# A nanobody against a Mesorhizobium DUF982 protein

The starting design was a nanobody (VHH) modelled with its CDR3 loop lying against a DUF982 domain-containing protein from Mesorhizobium.

Target sequence: MSQKHRDLDYLIQHYIECRRGKPWPLSVSAAVVAIRTVFRGCLASDYELATLIARAAVSRGQIVDFDLNEPAQAA

Starting nanobody: QVQLVESGGGSVQAGGSLRLSCAASGSTLSSYAMAWFRQAPGKGREGVAVIGSSTKYRDAVKGRFTISQDNAKNTLYLQMNSLKPEDTAMYYCAALPKVYYGGGFPPPKLFDYWGQGTQVTVSS

Modelled complex:
Amino acid sequence: MSQKHRDLDYLIQHYIECRRGKPWPLSVSAAVVAIRTVFRGCLASDYELATLIARAAVSRGQIVDFDLNEPAQAA
Amino acid sequence: QVQLVESGGGSVQAGGSLRLSCAASGSTLSSYAMAWFRQAPGKGREGVAVIGSSTKYRDAVKGRFTISQDNAKNTLYLQMNSLKPEDTAMYYCAALPKVYYGGGFPPPKLFDYWGQGTQVTVSS
Repeated sequence: MSQKHRDLDYLIQHYIECRRGKPWPLSVSAAVVAIRTVFRGCLASDYELATLIARAAVSRGQIVDFDLNEPAQAA
Repeated sequence: QVQLVESGGGSVQAGGSLRLSCAASGSTLSSYAMAWFRQAPGKGREGVAVIGSSTKYRDAVKGRFTISQDNAKNTLYLQMNSLKPEDTAMYYCAALPKVYYGGGFPPPKLFDYWGQGTQVTVSS
């Protein structure tokens, strides 16, 4: 695993932890914006990043609002 | 934990109808957001319908397909009406815990549990 992937994973986990105890669902669109503000070199699409964030949040028992549109259909 | 088995696929003429079933065992469907995905040859797997905290459909099937579940039978359904040749695909049942839906359909990578698929073929 590259240092870049470890840094991104850390930021995602930190973001999710900072929301601990909040009663409303985690907005993936807001989370993507927040992560990109700190992790400026991320090449993943918004949808890919939102998927990583949603997966991490669900594994910690948080409820997620998947409020991004799927990109255009490609094989 | 949950095992999913699809059935009800087959061949039908354009304009026809089919009802897909997804029998669940090992856990209750009410514990999950349940979805139907489809995959046409040479294409990626795409979401068709999801039922959970709310119900969402892919625009291309809206008004023609209906997702539902029968908790007593622990079975998920997809009623497909006014079928078109472009609906031809392998259809999969999938399960995901704890998601609300906003503007988007949850991606396949979020779903932990999948059935084996059932083929739907729509001829013109």

All structures and effects described here came from computation on the interface, not from experiment. Residues are numbered sequentially along each chain, not by an antibody scheme.

The binder's Tyr100, Gly102 and Gly104 made backbone hydrogen bonds along a target loop running from Val64 to Leu68. Its Pro97, Pro107 and Leu110 rested against a target helix carrying Tyr47, Thr51, Ala54, Arg55 and Val58. Salt bridges joined binder Asp112 to target Arg55, and binder Arg58, in CDR2, to target Glu70. Each round altered the current lead, meaning the best nanobody up to that point.

## CDR3 across the target's helix and loop

Round 1 made P106V, at a proline that only grazed target Tyr47. The predicted effect was neutral, and the change was not kept. The valine packed against target Phe66 and the binder shifted, forming some backbone hydrogen bonds to the target loop while giving up others. These exchanges may have cancelled out.

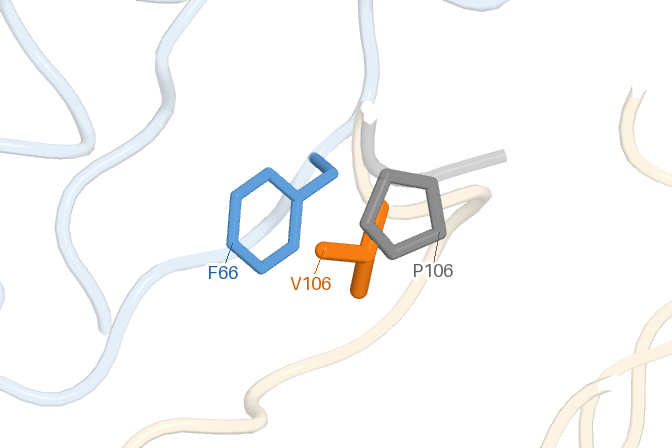
P106V beside target Phe66, with the old side chain in gray, the new one in orange and the target in blue. Here and below, any dashes link polar atoms that lie close in one sampled model; the description keeps to bonds found in a majority of the models.

In round 2, K109Y replaced a lysine in light contact with target Thr51 and Arg55. The result was a predicted loss. The variant could not be placed reliably on the target; perhaps a rigid ring fitted less easily beside the helix than a flexible chain.

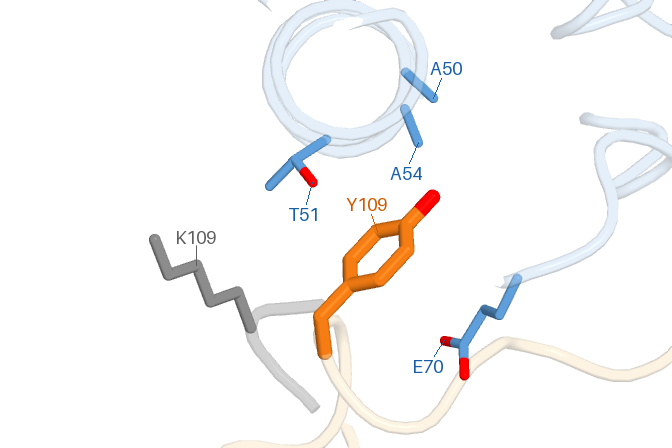
K109Y with target Ala50, Thr51, Ala54 and Glu70.

Round 3 tested Y100D. The tyrosine lay against target Pro25, Ile63 and Asp65, and its backbone bonded to target Val64 and Phe66. The predicted effect was negative, with no dependable binding geometry. Aspartate removed a broad packing surface and would have brought negative charge near target Asp65, either of which could have hurt.

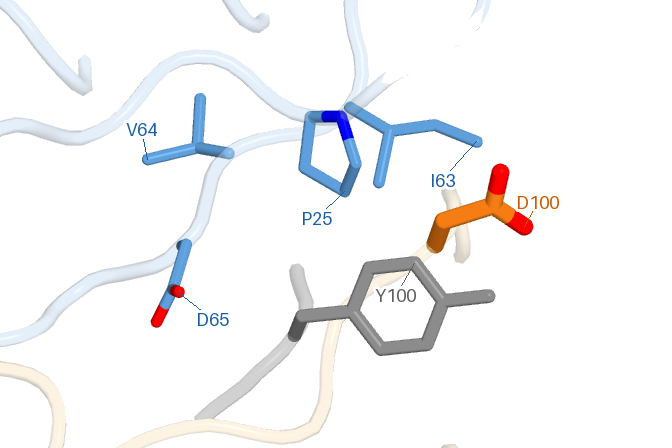
Y100D laid onto the earlier design's pose, with target Pro25, Ile63, Val64 and Asp65.

F105V, in round 4, changed a phenylalanine linked to target Tyr47 by a backbone hydrogen bond. A predicted loss followed, and the pose was uncertain. That bond did not obviously need a ring, but valine branches close to the backbone and may have altered the shape of CDR3.

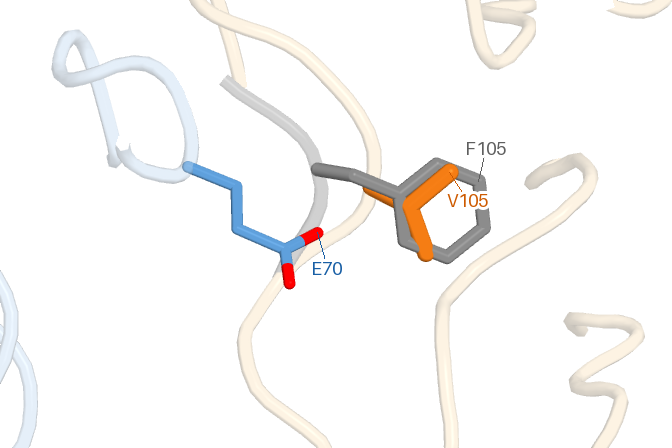
F105V with target Glu70.

Round 5 combined S31N+F105Y. Binder Ser31, in CDR1, had no lasting contact with the target, while Phe105 had its backbone bond to target Tyr47. The pair gave a large predicted gain and became the current lead.

Asn31 made no lasting contact either, and Tyr105 only brushed target Phe66, but the binder shifted. Its framework Gly47 gained a backbone hydrogen bond to target Glu70, and its Tyr100 moved from target Pro25 to Val58 and Gly61. Backbone bonds from binder Tyr100 to target Phe66 and from binder Gly102 to target Asp65 disappeared. The new seating may explain the gain, though this round could not separate the two changes.

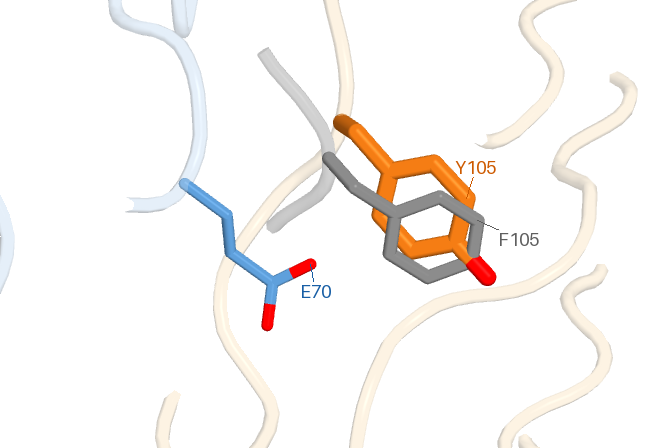
F105Y with target Glu70.

Round 6 introduced G103K at a glycine whose backbone paired with that of target Phe66. The predicted effect was strongly negative, and no trustworthy pose emerged. A long, charged side chain may have been hard to accommodate where the two backbones met.

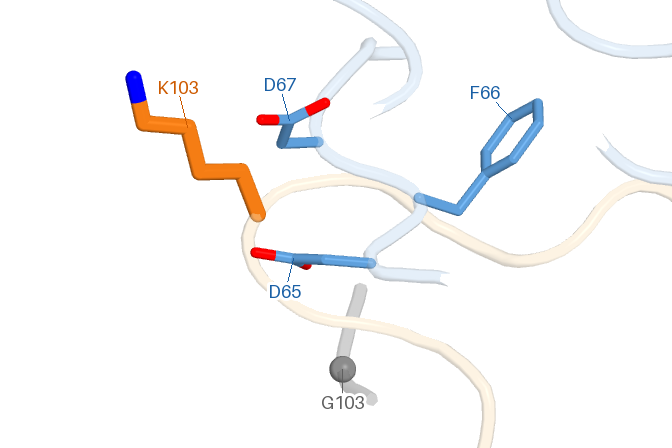
G103K laid onto the earlier design's pose, with target Asp65, Phe66 and Asp67.

In round 7, P97D replaced a proline that no longer touched the target consistently. This brought a large predicted loss and left the binder's placement unresolved. Direct contacts did not explain it. Proline restricts the backbone, so it may have helped hold CDR3 in shape.

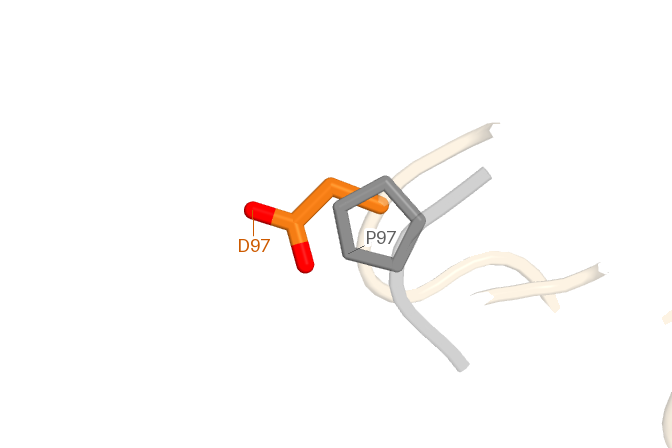
P97D, with no target residue close enough to be drawn.

## The helix face and neighbouring target Phe66

Round 8 made L110V, shortening a side chain that rested on target Ala54, Arg55 and Val58. The predicted effect was positive, and the variant became the current lead. Val110 packed against target Ala54 and Phe66 and made a backbone hydrogen bond with target Arg55. The smaller hydrophobic group plausibly let this part of CDR3 settle closer to the helix.

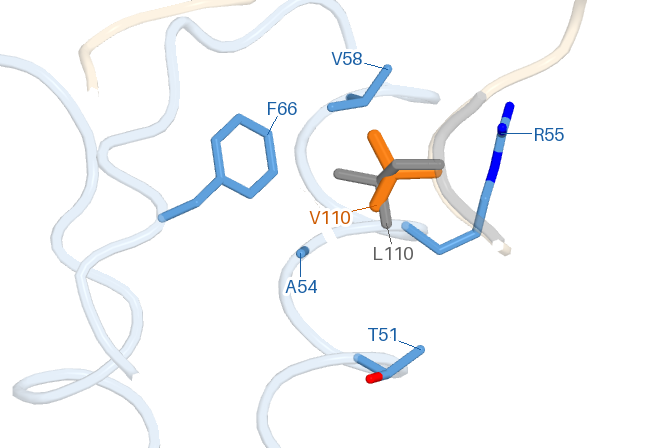
L110V among target Thr51, Ala54, Arg55, Val58 and Phe66.

Y105F, in round 9, removed the hydroxyl from a tyrosine whose backbone now bonded to that of target Phe66. The predicted loss was large, and the model gave no reliable pose. The hydroxyl therefore seemed to matter in this design, although a bond between backbones did not explain why.

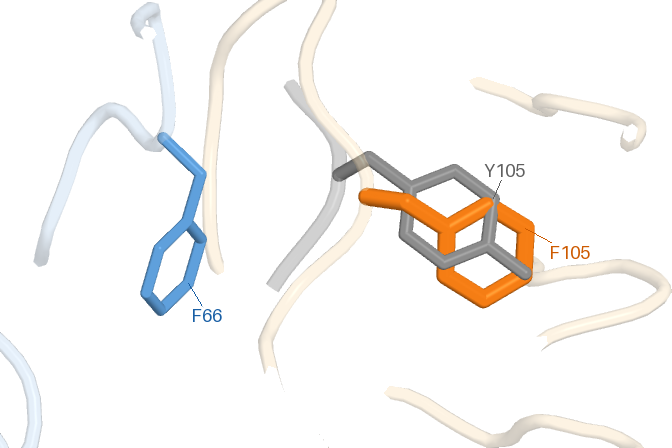
Y105F beside target Phe66.

Round 10 tried K109L, where the lysine lay against target Thr51 and had a backbone hydrogen bond to target Arg55. The prediction was essentially unchanged, so lysine stayed. Leucine preserved both contacts and added packing against Arg55, suggesting that positive charge was not needed here.

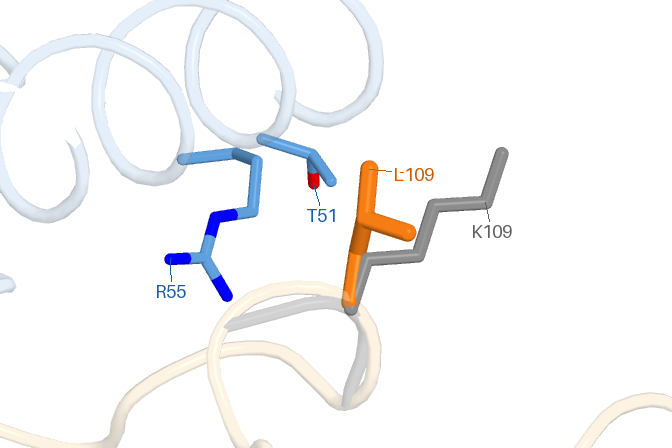
K109L with target Thr51 and Arg55.

In round 11, G103I replaced the glycine paired with the backbone of target Phe66. There was no clear predicted gain or loss, and glycine was retained. Isoleucine maintained the pairing and added packing and a backbone hydrogen bond with target Asp65. The position could evidently hold a side chain, so the loss with lysine may have reflected its charge or length, or the earlier design in which it was tested.

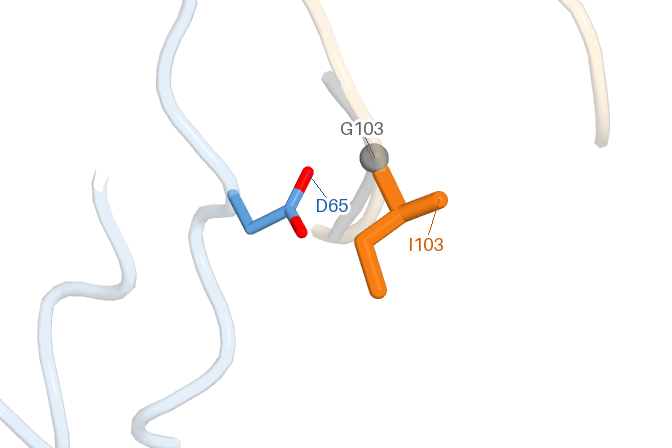
G103I beside target Asp65.

Round 12 made V110Y at the valine that contacted target Ala54 and Phe66 and bonded to target Arg55. A large predicted loss resulted, with no convincing placement of the binder. Since valine was favored over leucine and tyrosine fared poorly, space against the helix was probably limited.

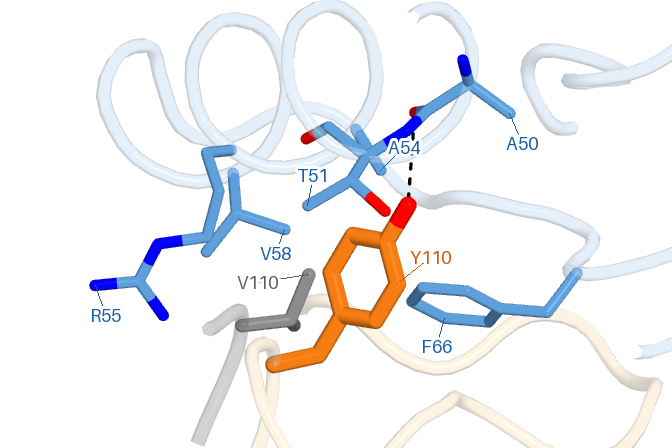
V110Y with target Ala50, Thr51, Ala54, Arg55, Val58 and Phe66.

Round 13 joined Y105L+K109L. The tyrosine had paired with the backbone of target Phe66, and the lysine had contacted target Thr51 and Arg55. Together they had a strongly negative predicted effect, and the new contacts could not be determined. Because K109L alone had been neutral in the same design, Y105L was the likelier cause, perhaps through loss of the ring or its hydroxyl.

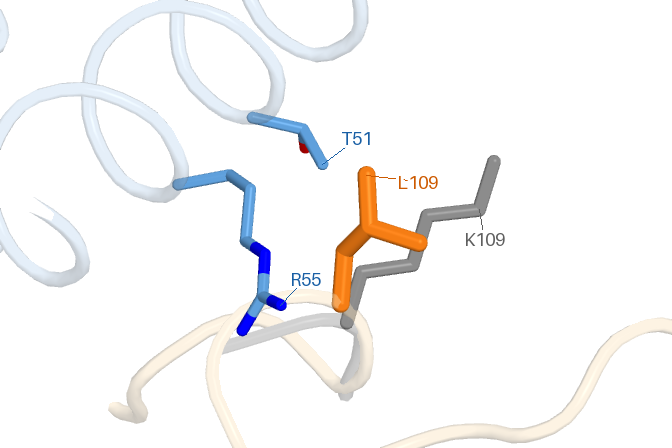
K109L, one of the paired changes, with target Thr51 and Arg55.

## Along the target loop from Ile63 to Phe66

Round 14 tested Y101M at a tyrosine packed against target Phe66. The predicted loss was large. Methionine only skimmed target Ile63, Val64 and Phe66, suggesting that a flexible hydrophobic chain could not reproduce the fit between two aromatic rings.

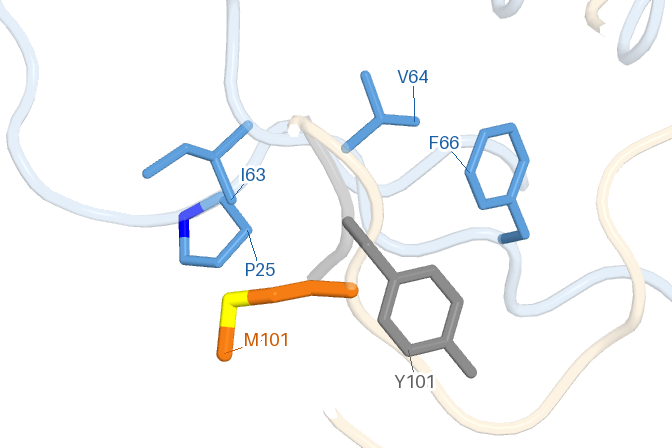
Y101M with target Pro25, Ile63, Val64 and Phe66.

Y101S, in round 15, exchanged the same ring on target Phe66 for a small polar group. The predicted effect was strongly negative, and the pose was poorly defined. Serine offered a hydroxyl but presumably lacked the reach and surface to cover the phenylalanine.

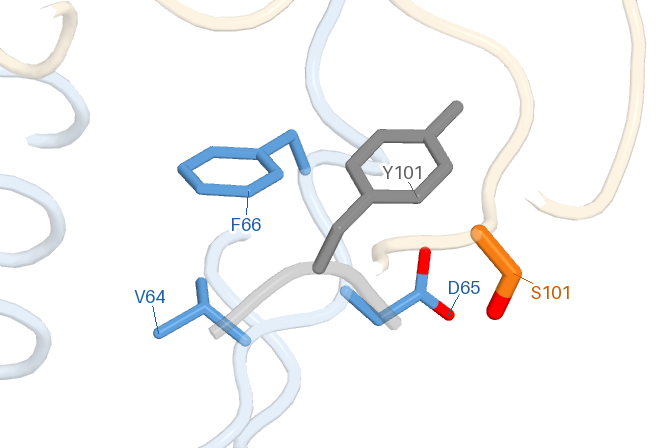
Y101S laid onto the earlier design's pose, with target Val64, Asp65 and Phe66.

With Y101E, round 16 put an acid in place of the tyrosine resting on target Phe66. This too gave a large predicted loss, without a settled pose. Glutamate prefers to stay hydrated and was probably a poor partner for this nonpolar patch.

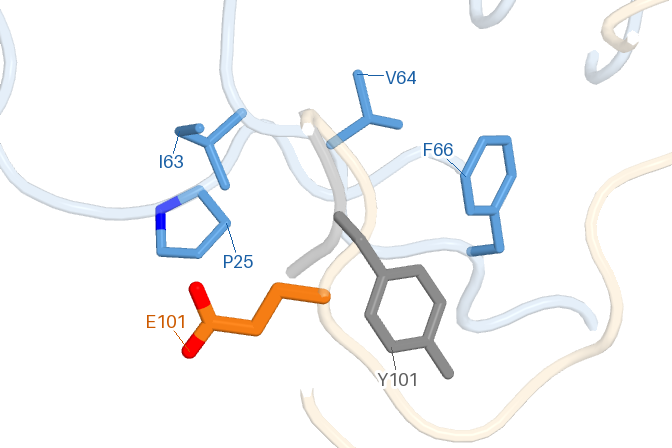
Y101E with target Pro25, Ile63, Val64 and Phe66.

Round 17 made V99K at a valine in glancing contact with target Ile63. It produced a predicted gain and became the current lead. Lysine touched Ile63 just as lightly, so the contacts did not explain the result. A charged residue may simply have suited a position at the edge of the interface.

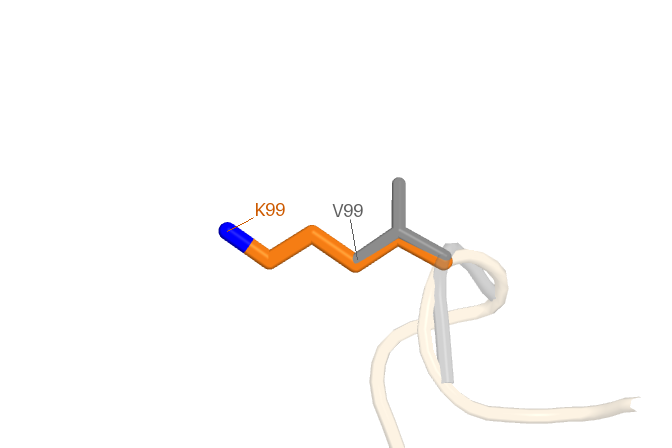
V99K, with no target residue near enough to be drawn.

Round 18 applied Y105F to the design now carrying Lys99, in which the tyrosine still paired with the backbone of target Phe66. The predicted effect was neutral, and tyrosine stayed. Phenylalanine kept the backbone bond, and binder Pro107 gained packing against target Ala54. The same change had brought a large predicted loss in round 9, when only position 99 differed, so the hydroxyl's value appeared to depend on the surrounding sequence.

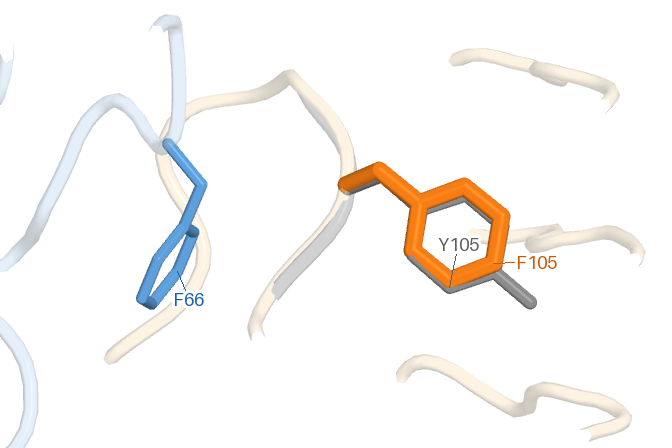
Y105F with target Phe66.

In round 19, Y101K replaced the tyrosine lying against target Phe66 with a basic residue. The outcome was a large predicted loss, with no reliable arrangement of the complex. Hydrophobic, small polar, acidic and basic replacements had all fared badly, pointing to loss of the tyrosine's ring as the likely common cause.

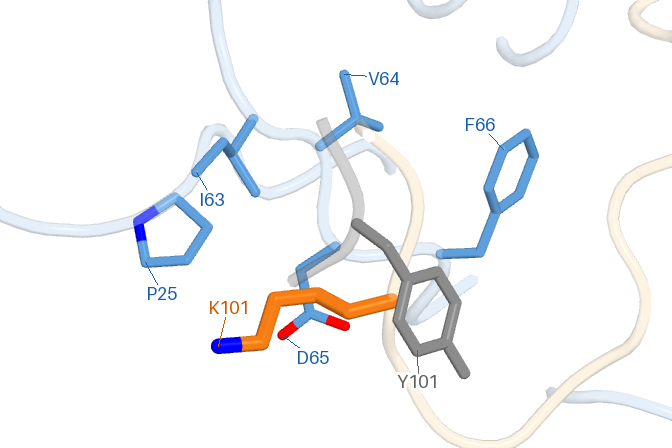
Y101K with target Pro25, Ile63, Val64, Asp65 and Phe66.

## The interface as a whole

The best design came from round 17 and carried S31N+V99K+F105Y+L110V. It showed a large predicted gain over the start, and its interface was modelled with confidence.

Final nanobody: QVQLVESGGGSVQAGGSLRLSCAASGSTLSNYAMAWFRQAPGKGREGVAVIGSSTKYRDAVKGRFTISQDNAKNTLYLQMNSLKPEDTAMYYCAALPKKYYGGGYPPPKVFDYWGQGTQVTVSS

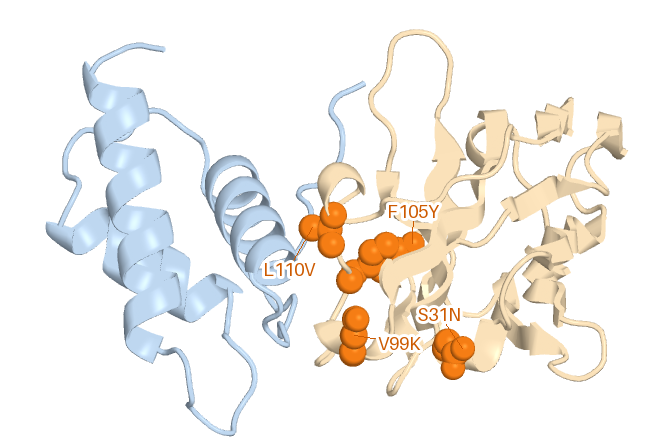
The whole final complex, with the target in pale blue, the binder in pale orange and side chains that differ from the start as orange spheres.

The predictions favored a CDR3 that paired its backbone with the target loop and surrounded target Phe66. Binder Tyr100 and Gly102 bonded to the backbone of target Val64, and binder Gly103 and Tyr105 to that of Phe66. The binder's Leu96, Tyr101, Pro106, Pro107 and Val110 packed around that phenylalanine. Along the helix, binder Pro107 lay on target Tyr47 and Thr51, while acidic Asp112 held its salt bridge to target Arg55. Framework Gly44, Glu46 and Gly47 added hydrogen bonds to target Gln73 or Glu70, although binder Glu46 sat close to the like charge of Glu70.

For side chains, the predictions favored tyrosine at binder positions 100 and 101, a compact hydrophobic residue at 110, proline at 97 and lysine over valine at 99. Tyrosine was the most dependable choice at 105, with phenylalanine matching it in only one setting. Position 109 accepted lysine or leucine, and 103 accepted glycine or isoleucine. The predictions argued against aspartate at 97 or 100, nonaromatic residues at 101 or 105, lysine at 103, and a bulky tyrosine against the helix at 109 or 110.